# Side-chain substitutions in a minibinder against a PemK/MazF family toxin

The target is a bacterial type II toxin-antitoxin system PemK/MazF family toxin: MKEGDIVLANLPQVDAATKRRPVLLLRELPSFGDFLVCGISTQLHQAVTGFDEIISRSDDDYQSSGLLAPSVVRLNYLGVVARHCIPGKIGSIHKSRYRRLIENLSRHLLAAIAEEASGDSESDTCA

The starting design is a 70-residue minibinder: QSAEEQFEYQVEYFLNFADDLLEEAEGEDEEEAEEEIEEIYLERARRYARQSPRWYRYFARRYDRWRRRR

Backbone model:
């Protein structure tokens, strides 16, 4: 198992579902080899344009993804899954898609620092 | 990961996928979802039948049980 693999996992901290559903392995975390993951959903209307990605039947990595239908990789549906709770994988995404998703998530996280630097000055009293 | 464990994992995925697809469907969308689920089932069942008659029988049993509980 490695980054870019799609596995089944239960993400109870984000929803109350008791069923294992597809998630994308985003990054192995330090210390215990747990994975940062994000949820994958067939509800395509949930896609956040410019942030999430939809894996469609026409995409080069659709077949290798192992997904049963076109699906959205939801970057704001995050969780942590222990390695031992992942018994296998259903497929993987293309490396270029993995790179884009990581770039999108990282850019969004870093934007909070940029907004803080520009917006939190107490000397900005010119309303 | 044994081949048997991987097969059972794929069956679990299919059944959870089917539950989710029906849960999100409404009205005529429900009939369309049921047709899509059966089509995927048949495609996978044919593949499993070629790989292992035992896998086919297990998958067919799980699918029949899932349909009856609906």
């Amino acid at each position: 198992m490695k980054e870019g693999d799609i596995v089944l996992a239960n993400l109870p901290q984000v929803d109350a579902a008791t069923k294992r559903r597809p998630v994308l392995l985003l990054r192995e975390l330090p210390s215990f080899g747990d994975f940062l993951v994000c949820g994958i959903s067939t509800q395509l209307h949930q896609a956040v344009t410019g942030f999430d990605e939809i894996i469609s039947r026409s995409d080069d990595d659709y077949q290798s993804s192992g997904l049963l239908a076109p699906s959205v990789v939801r970057l704001n549906y995050l969780g942590v899954v222990a390695r031992h709770c992942i018994p296998g994988k259903i497929g993987s995404i293309h490396k270029s898609r993995y790179r884009r998703l990581i770039e999108n998530l990282s850019r969004h996280l870093l934007a909070a620092i940029a907004e803080e630097a520009s917006g939190d000055s107490e000397s900005d009293t010119c309303a | 990961q044994s081949a048997e464990e991987q097969f059972e994992y794929q069956v679990e995925y299919f059944l959870n996928f089917a539950d989710d697809l029906l849960e999100e469907a409404e009205g005529e969308d429900e009939e369309e979802a049921e047709e899509e689920i059966e089509e995927i089932y048949l495609e996978r069942a044919r593949r499993y039948a070629r790989q292992s008659p035992r896998w086919y029988r297990y998958f067919a049993r799980r699918y029949d049980r899932w349909r009856r509980r609906r």

The binder lays its first helix across a site made mostly of loops and strands, with support from its second helix. Target residues L8, P22, L67, L68 and I90 form a hydrophobic patch. Beside it are the target's basic stretch, K19, R20 and R21, and the segment from P87 to I90, whose backbone is available for hydrogen bonds.

All structures and binding effects described here come from computational prediction, not from laboratory measurement. Each candidate is made from the best design so far, called the parent sequence, and is compared with it.

## F14->M and I40->W

Let's talk about F14->M and I40->W. Binder residues F14, on helix 1, and I40, on helix 2, both rest against target L68. Together the substitutions are predicted to hurt binding badly, and neither is kept.

Both new side chains still reach L68, while binder Q1 loses its hydrogen bond to the backbone of target P87. The new shapes may fit less well around the leucine, but neither can be blamed individually.

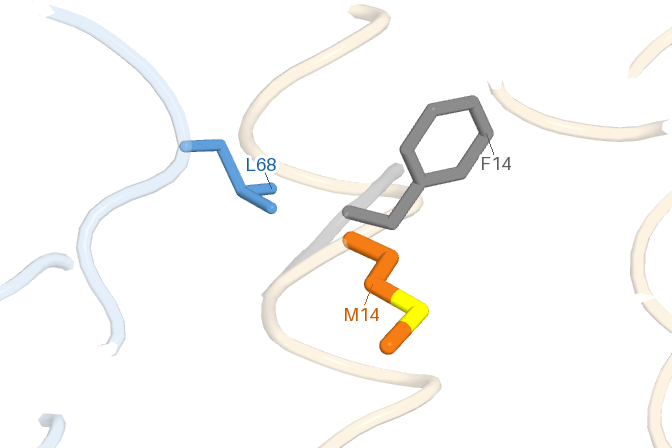
F14->M beside target L68, with the old side chain in gray, the new one in orange and the target in blue. Only one of the repeated predictions is pictured each time, with dashes for its possible hydrogen bonds; the text goes by what most predictions agree on, which may be fewer bonds.

## Q1->I and E12->L

At the binder's N-terminus, Q1 hydrogen-bonds to the backbone of target P87. E12, on helix 1, touches target L8 and forms a salt bridge with R20. With Q1->I and E12->L, predicted binding goes down sharply, so the parent sequence stays.

I1 lies against target P87 and G88, but L12 only grazes R20. Binder Y9 also loses its hydrogen bond to target G88, and binder D19 lets go of target K19. The added hydrophobic surface probably fails to repay the lost polar interactions.

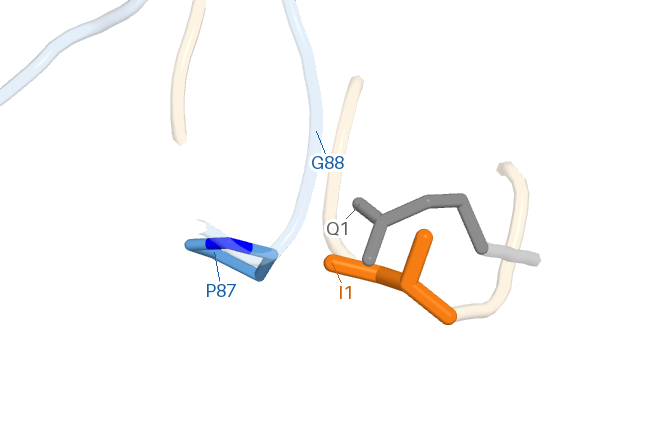
Q1->I with target P87 and G88.

## D64->R

Binder D64 sits on helix 3 and has no lasting contact with the target. In the modelled complex, the D64->R variant binds about as favorably as the parent sequence and is not adopted.

The arginine makes no lasting contact either, which probably explains why even a charge reversal matters so little here.

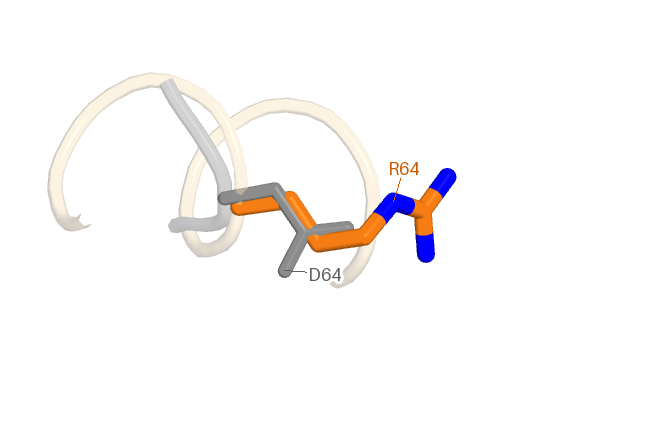
D64->R, with no target residue near enough to be drawn.

## N16->D

N16, on binder helix 1, leans on target K19 and hydrogen-bonds to the backbone of R20. Bearing N16->D, the binder is predicted to bind with much the same strength, and the parent sequence is retained.

Aspartate lacks the amide hydrogen-bond donor and only brushes R20. Contacts rearrange elsewhere too: binder Q6, for example, gives up its hydrogen bond to target K89 but settles against K89 and I90. The gains and losses may roughly cancel.

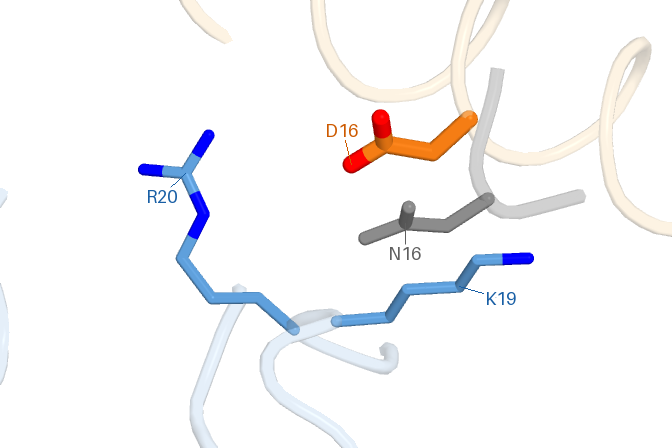
N16->D with target K19 and R20.

## Y9->E

Let's talk about Y9->E. This tyrosine on binder helix 1 spreads over target L8 and P87 through I90, hydrogen-bonding to the backbones of L8 and G88. The substitution is predicted to help binding, and this candidate becomes the parent sequence.

E9 keeps contact with P87 and G88 and takes over the salt bridge to target R20 from binder E12. Binder Q6 now rests against target K89 and I90, and binder Q10 hydrogen-bonds to the I90 backbone. One plausible reading is that removing the bulky ring lets these neighbors seat better, so the gain need not come from the new charge.

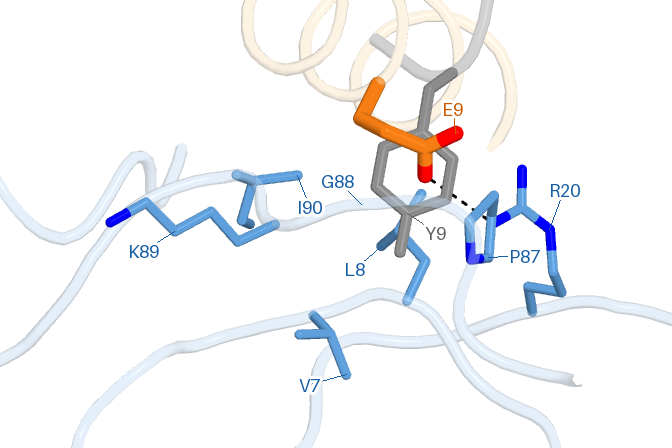
Y9->E with target L8, R20 and P87 through I90.

## I40->M

From binder helix 2, I40 touches target L68. With I40->M, predicted binding stays about where it is, and the substitution is not carried forward.

Methionine keeps the L68 contact, suggesting that a flexible hydrophobic chain of similar size can do the same job. Elsewhere, binder D20 gains a salt bridge to target R21, while binder R44 loses a hydrogen bond to the backbone of target L67.

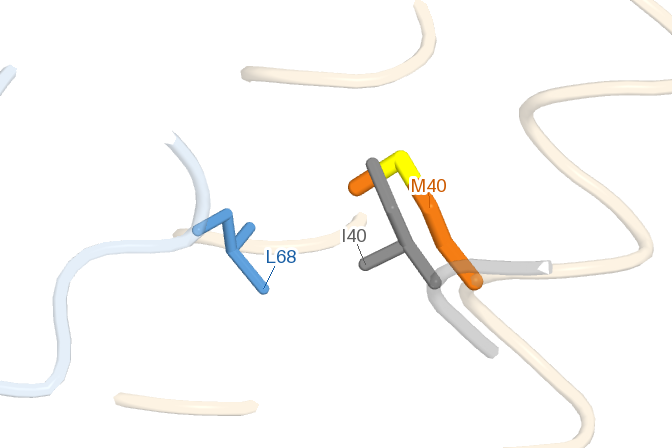
I40->M with target L68.

## Q10->I

Q10, on binder helix 1, lies against target I90 and hydrogen-bonds to its backbone. In the computed complex, the Q10->I variant binds far less favorably than the parent sequence and is dropped.

I10 hardly reaches I90, and binder Q6 and E9 lose contacts along the same target segment. Isoleucine might seem a natural partner for another isoleucine, but its side chain cannot hydrogen-bond to a backbone. The glutamine's reach and amide probably anchor this part of the helix.

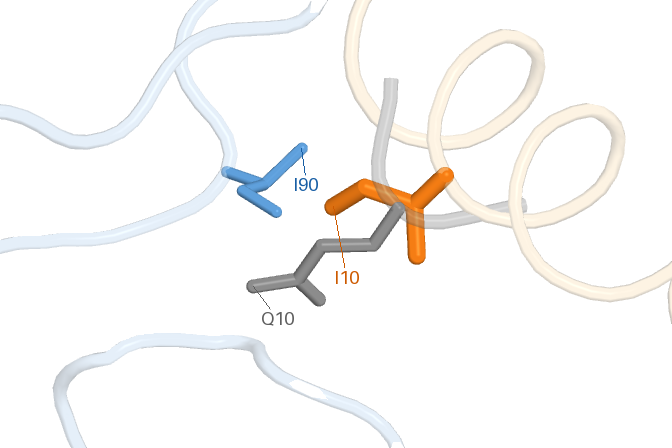
Q10->I with target I90.

## F17->I and E43->K

Binder F17, on helix 1, covers target L68 and A69, while E43, on helix 2, only skims target Q63. Bearing F17->I and E43->K, the binder is predicted to bind much less strongly, so both are discarded.

I17 touches L68 but not A69, and K43 hydrogen-bonds to Q63. Other polar contacts appear, yet binder Q6 and E9 lose packing along target G88 to I90. A short, beta-branched residue may be a poor replacement for the ring, although the charge reversal could also be responsible.

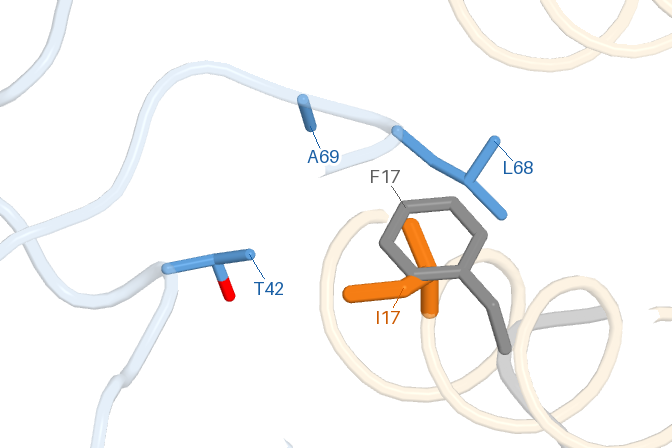
F17->I with target T42, L68 and A69.

## Q10->F and R44->M

Consider Q10->F with R44->M. Binder Q10 holds target I90 through packing and a backbone hydrogen bond. R44, on helix 2, hydrogen-bonds to the backbones of target G66 and L67 and touches L68. The pair is predicted to hurt binding severely, and the parent sequence stands.

This candidate cannot be placed reliably on the target, so there are no new contacts to interpret. Losing the Q10 amide is a reasonable suspect given Q10->I, but its effect is not isolated here.

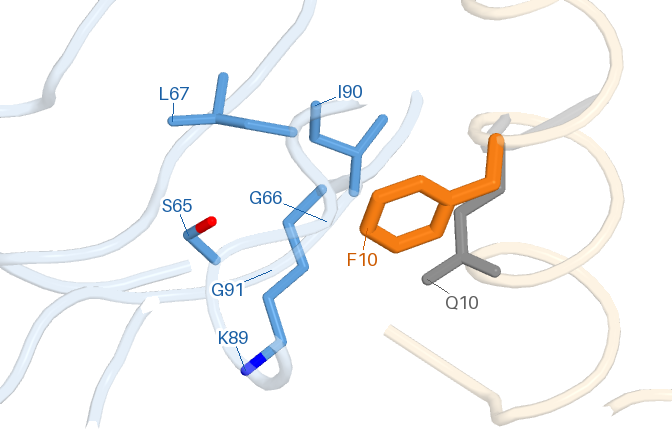
Q10->F, with the variant laid onto the earlier design's pose, beside target S65 through L67 and K89 through G91.

## E9->Q and R44->L

Binder E9 pairs with target R20 and touches P87 and G88, while binder R44 engages the target loop from G66 to L68. With E9->Q and R44->L, computed binding holds roughly steady, and neither is kept.

Q9 still touches P87 and G88, and L44 still touches L68, but the salt bridge and the loop hydrogen bonds are gone. They seem dispensable here, perhaps because binder E12 gains contact with target L8 and binder D20 pairs with target R21.

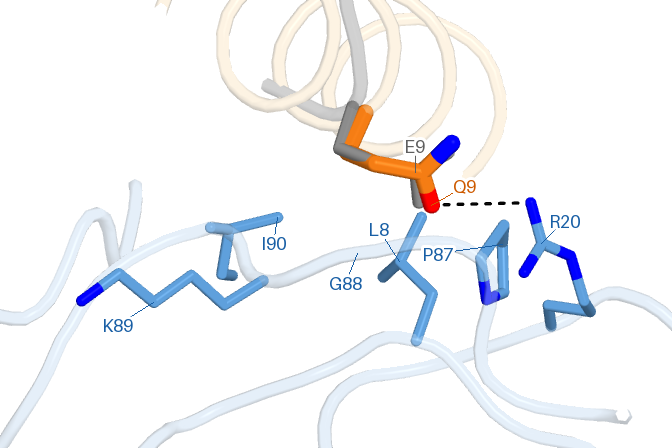
E9->Q with target L8, R20 and P87 through I90.

## E12->N

In the current parent sequence, binder E12 makes only glancing contact with target L8 and R20. In the modelled complex, the E12->N variant binds far less favorably and is rejected.

N12 has no persistent target contact, and binder Y13 loses its hydrogen bond to the backbone of target L68. These changes do not fully explain so large a drop. A long acidic side chain near R20 may matter more than its direct contacts suggest, which would also fit the candidate containing E12->L.

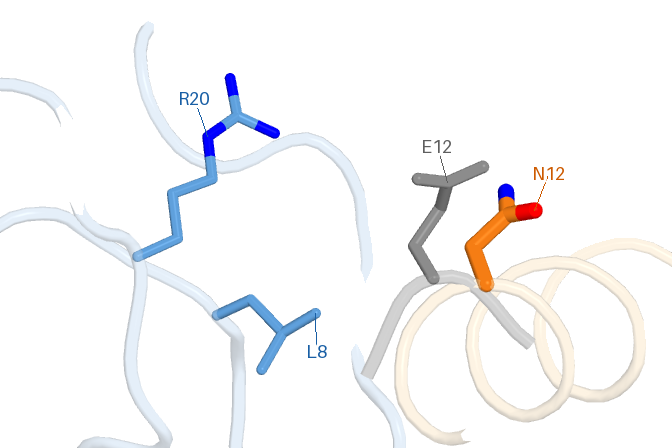
E12->N with target L8 and R20.

## E9->Q

This candidate changes only binder E9, which bridges to target R20 and rests on P87 and G88. Bearing E9->Q alone, the binder has essentially unchanged predicted affinity, so E9 stays.

Glutamine preserves the packing without the salt bridge, and binder D20 again pairs with target R21. This suggests that the benefit of replacing Y9 does not depend on a negative charge.

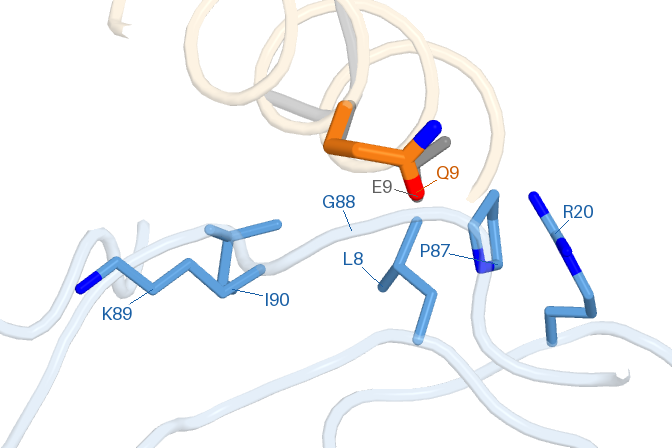
E9->Q beside target L8, R20 and P87 through I90.

## Q6->R

Let's talk about Q6->R. Near the start of binder helix 1, Q6 fits against target K89 and I90 and hydrogen-bonds to the I90 backbone. The substitution is predicted to hurt binding greatly and is left behind.

R6 retains only the K89 contact. Binder E9 also loses touch with target G88, and binder Y13 with target L67. A large positive side chain beside a lysine probably unsettles this end of the helix.

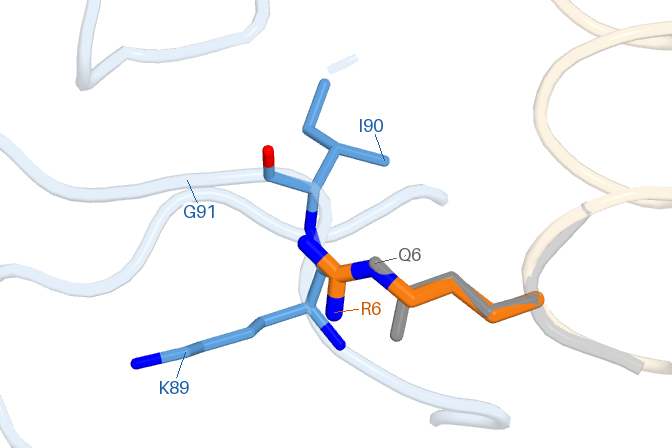
Q6->R, with the old binder laid onto the new pose, beside target K89, I90 and G91.

## Q1->K

The binder's terminal Q1 now touches target G88. With Q1->K, predicted binding stays about level, and the parent sequence is unchanged.

K1 makes no stable target contact, while binder E12 gains contact with target L8 and binder D20 with target R21. The terminal contact appears to be worth little, as is common at a flexible chain end.

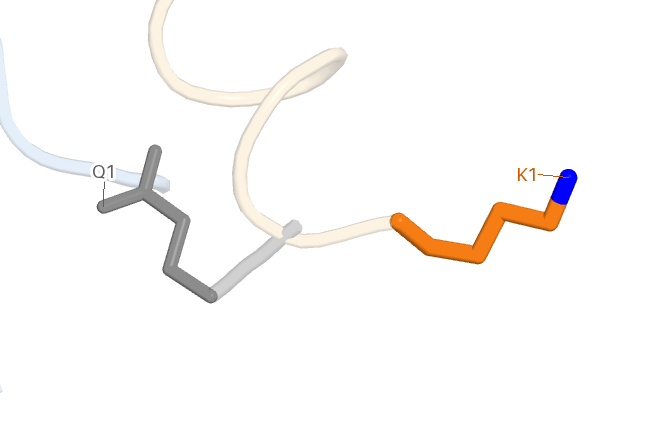
Q1->K, with the old binder laid onto the new pose and no target residue near enough to be drawn.

## E9->I

Binder E9 offers a charge to target R20 and packing to P87 and G88. In the computed complex, the E9->I variant binds about as favorably as the parent sequence and does not replace it.

I9 touches target L8, P87 and G88, and binder E12 resumes the salt bridge to R20, although binder Q6 loses some packing. Glutamate, glutamine and isoleucine thus fare alike despite their different chemistry. Being smaller than tyrosine is probably their shared advantage.

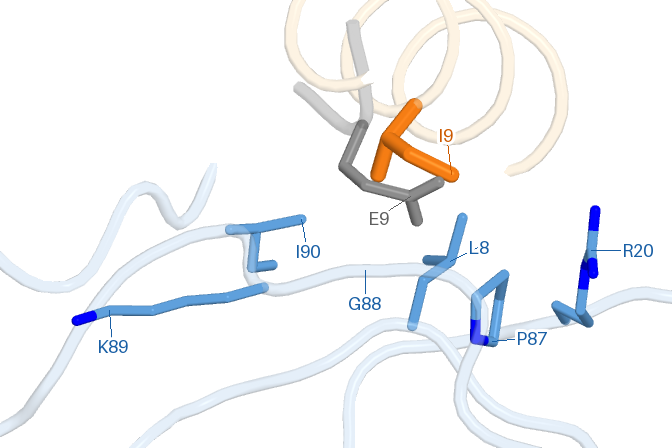
E9->I with target L8, R20 and P87 through I90.

## Q6->M and V11->I

On binder helix 1, Q6 contacts target K89 and I90 and hydrogen-bonds to the I90 backbone, whereas V11 has no regular target contact. Bearing Q6->M and V11->I, the binder is predicted to bind more strongly. Both join E9 in the new parent sequence.

M6 lies against K89 and I90 without the hydrogen bond, I11 stays off the interface, and binder E12 gains contact with target L8. Methionine plausibly suits I90 and the aliphatic stem of K89. I11 could instead help within the binder, so the credit belongs to the pair.

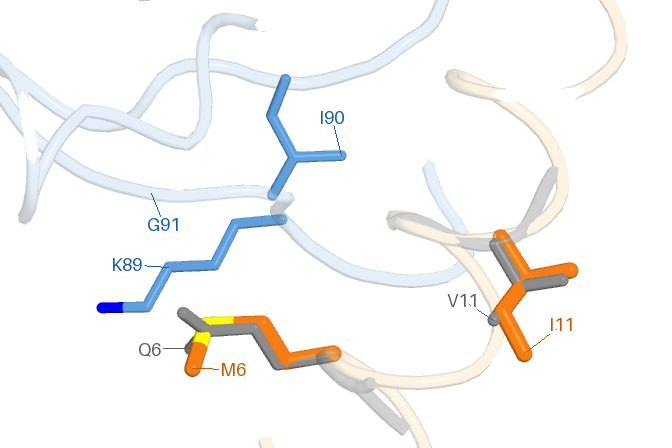
Q6->M and V11->I with target K89, I90 and G91.

## E23->R

Consider E23->R. Farther along binder helix 1, E23 forms a salt bridge with target K19. The substitution is predicted to hurt binding, so E23 is retained.

R23 places a positive charge close to K19, and binder N16 loses its hydrogen bond to the backbone of target R20. Turning attraction into repulsion is the likely cause.

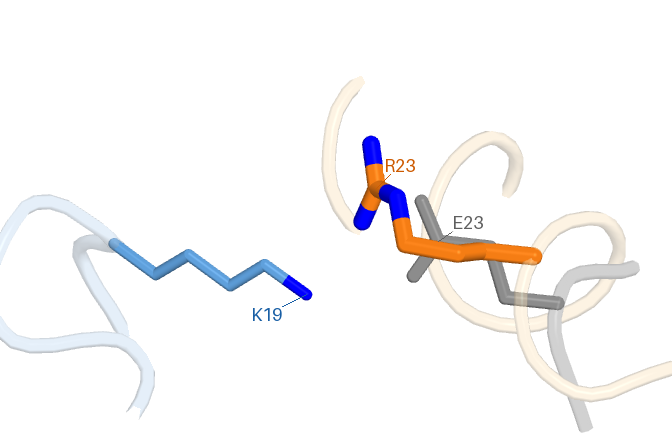
E23->R with target K19.

## N16->L and F17->L

Binder N16 touches target K19 and hydrogen-bonds to the R20 backbone, while its neighbor F17 covers target T42, L68 and A69. With N16->L and F17->L, predicted binding stays roughly the same, and the parent sequence is kept.

L16 lies against target L8 and R20, and L17 reaches only L68. Binder Y13 loses its hydrogen bond to L68, while gains elsewhere include a salt bridge from binder E43 to target R57. New contacts may offset the lost ones, so neither substitution is shown to be neutral alone.

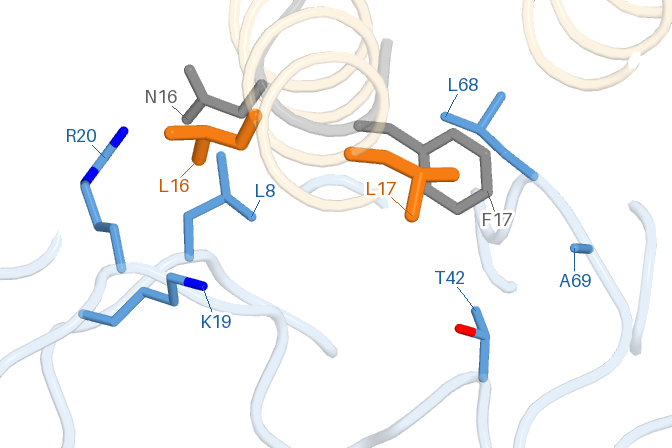
N16->L and F17->L with target L8, K19, R20, T42, L68 and A69.

## The resulting design: Q6->M, Y9->E and V11->I

The best design overall, predicted to bind better than the start, is: QSAEEMFEEQIEYFLNFADDLLEEAEGEDEEEAEEEIEEIYLERARRYARQSPRWYRYFARRYDRWRRRR

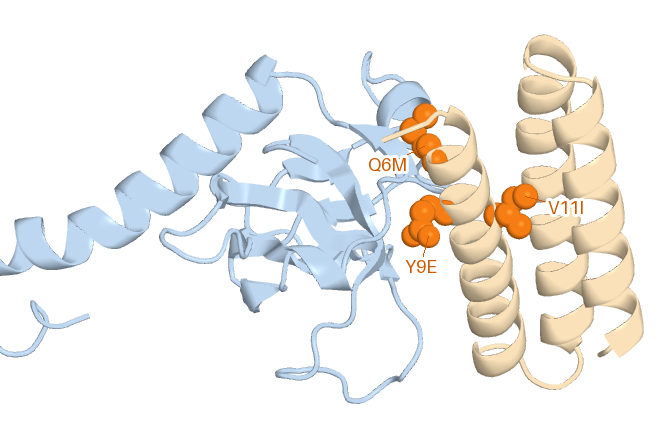
The whole final complex, with the target in pale blue, the binder in pale orange and the side chains that differ from the start as orange spheres.

## What this target wants from a binder

The confidently modelled final interface has a hydrophobic center. Binder Y13 spans target L8, P22, L67, L68 and I90, while binder F14, F17 and I40 gather around L68. Y13 is never substituted, so its importance is inferred from contacts alone. The predictions tolerate methionine at binder position 40, and leucines at 16 and 17 together.

Along target P87 to I90, the predictions favor glutamine at binder position 10, where it can hydrogen-bond to the backbone, and something smaller than tyrosine at 9, charged or not. They also favor methionine at 6 when paired with isoleucine at 11. Facing target K19 to R21, they favor keeping the acidic binder residues E12 and E23, with D20 adding modelled salt bridges. Binder positions 1, 44 and 64 appear more forgiving.

The predictions argue against positive charge next to the target's lysines, as with arginine at binder position 6 or 23, and against giving up the Q10 amide or the E12 carboxylate. They also disfavor F14->M with I40->W and F17->I with E43->K. Both of those candidates still touch target L68, so keeping a contact does not guarantee keeping the predicted affinity.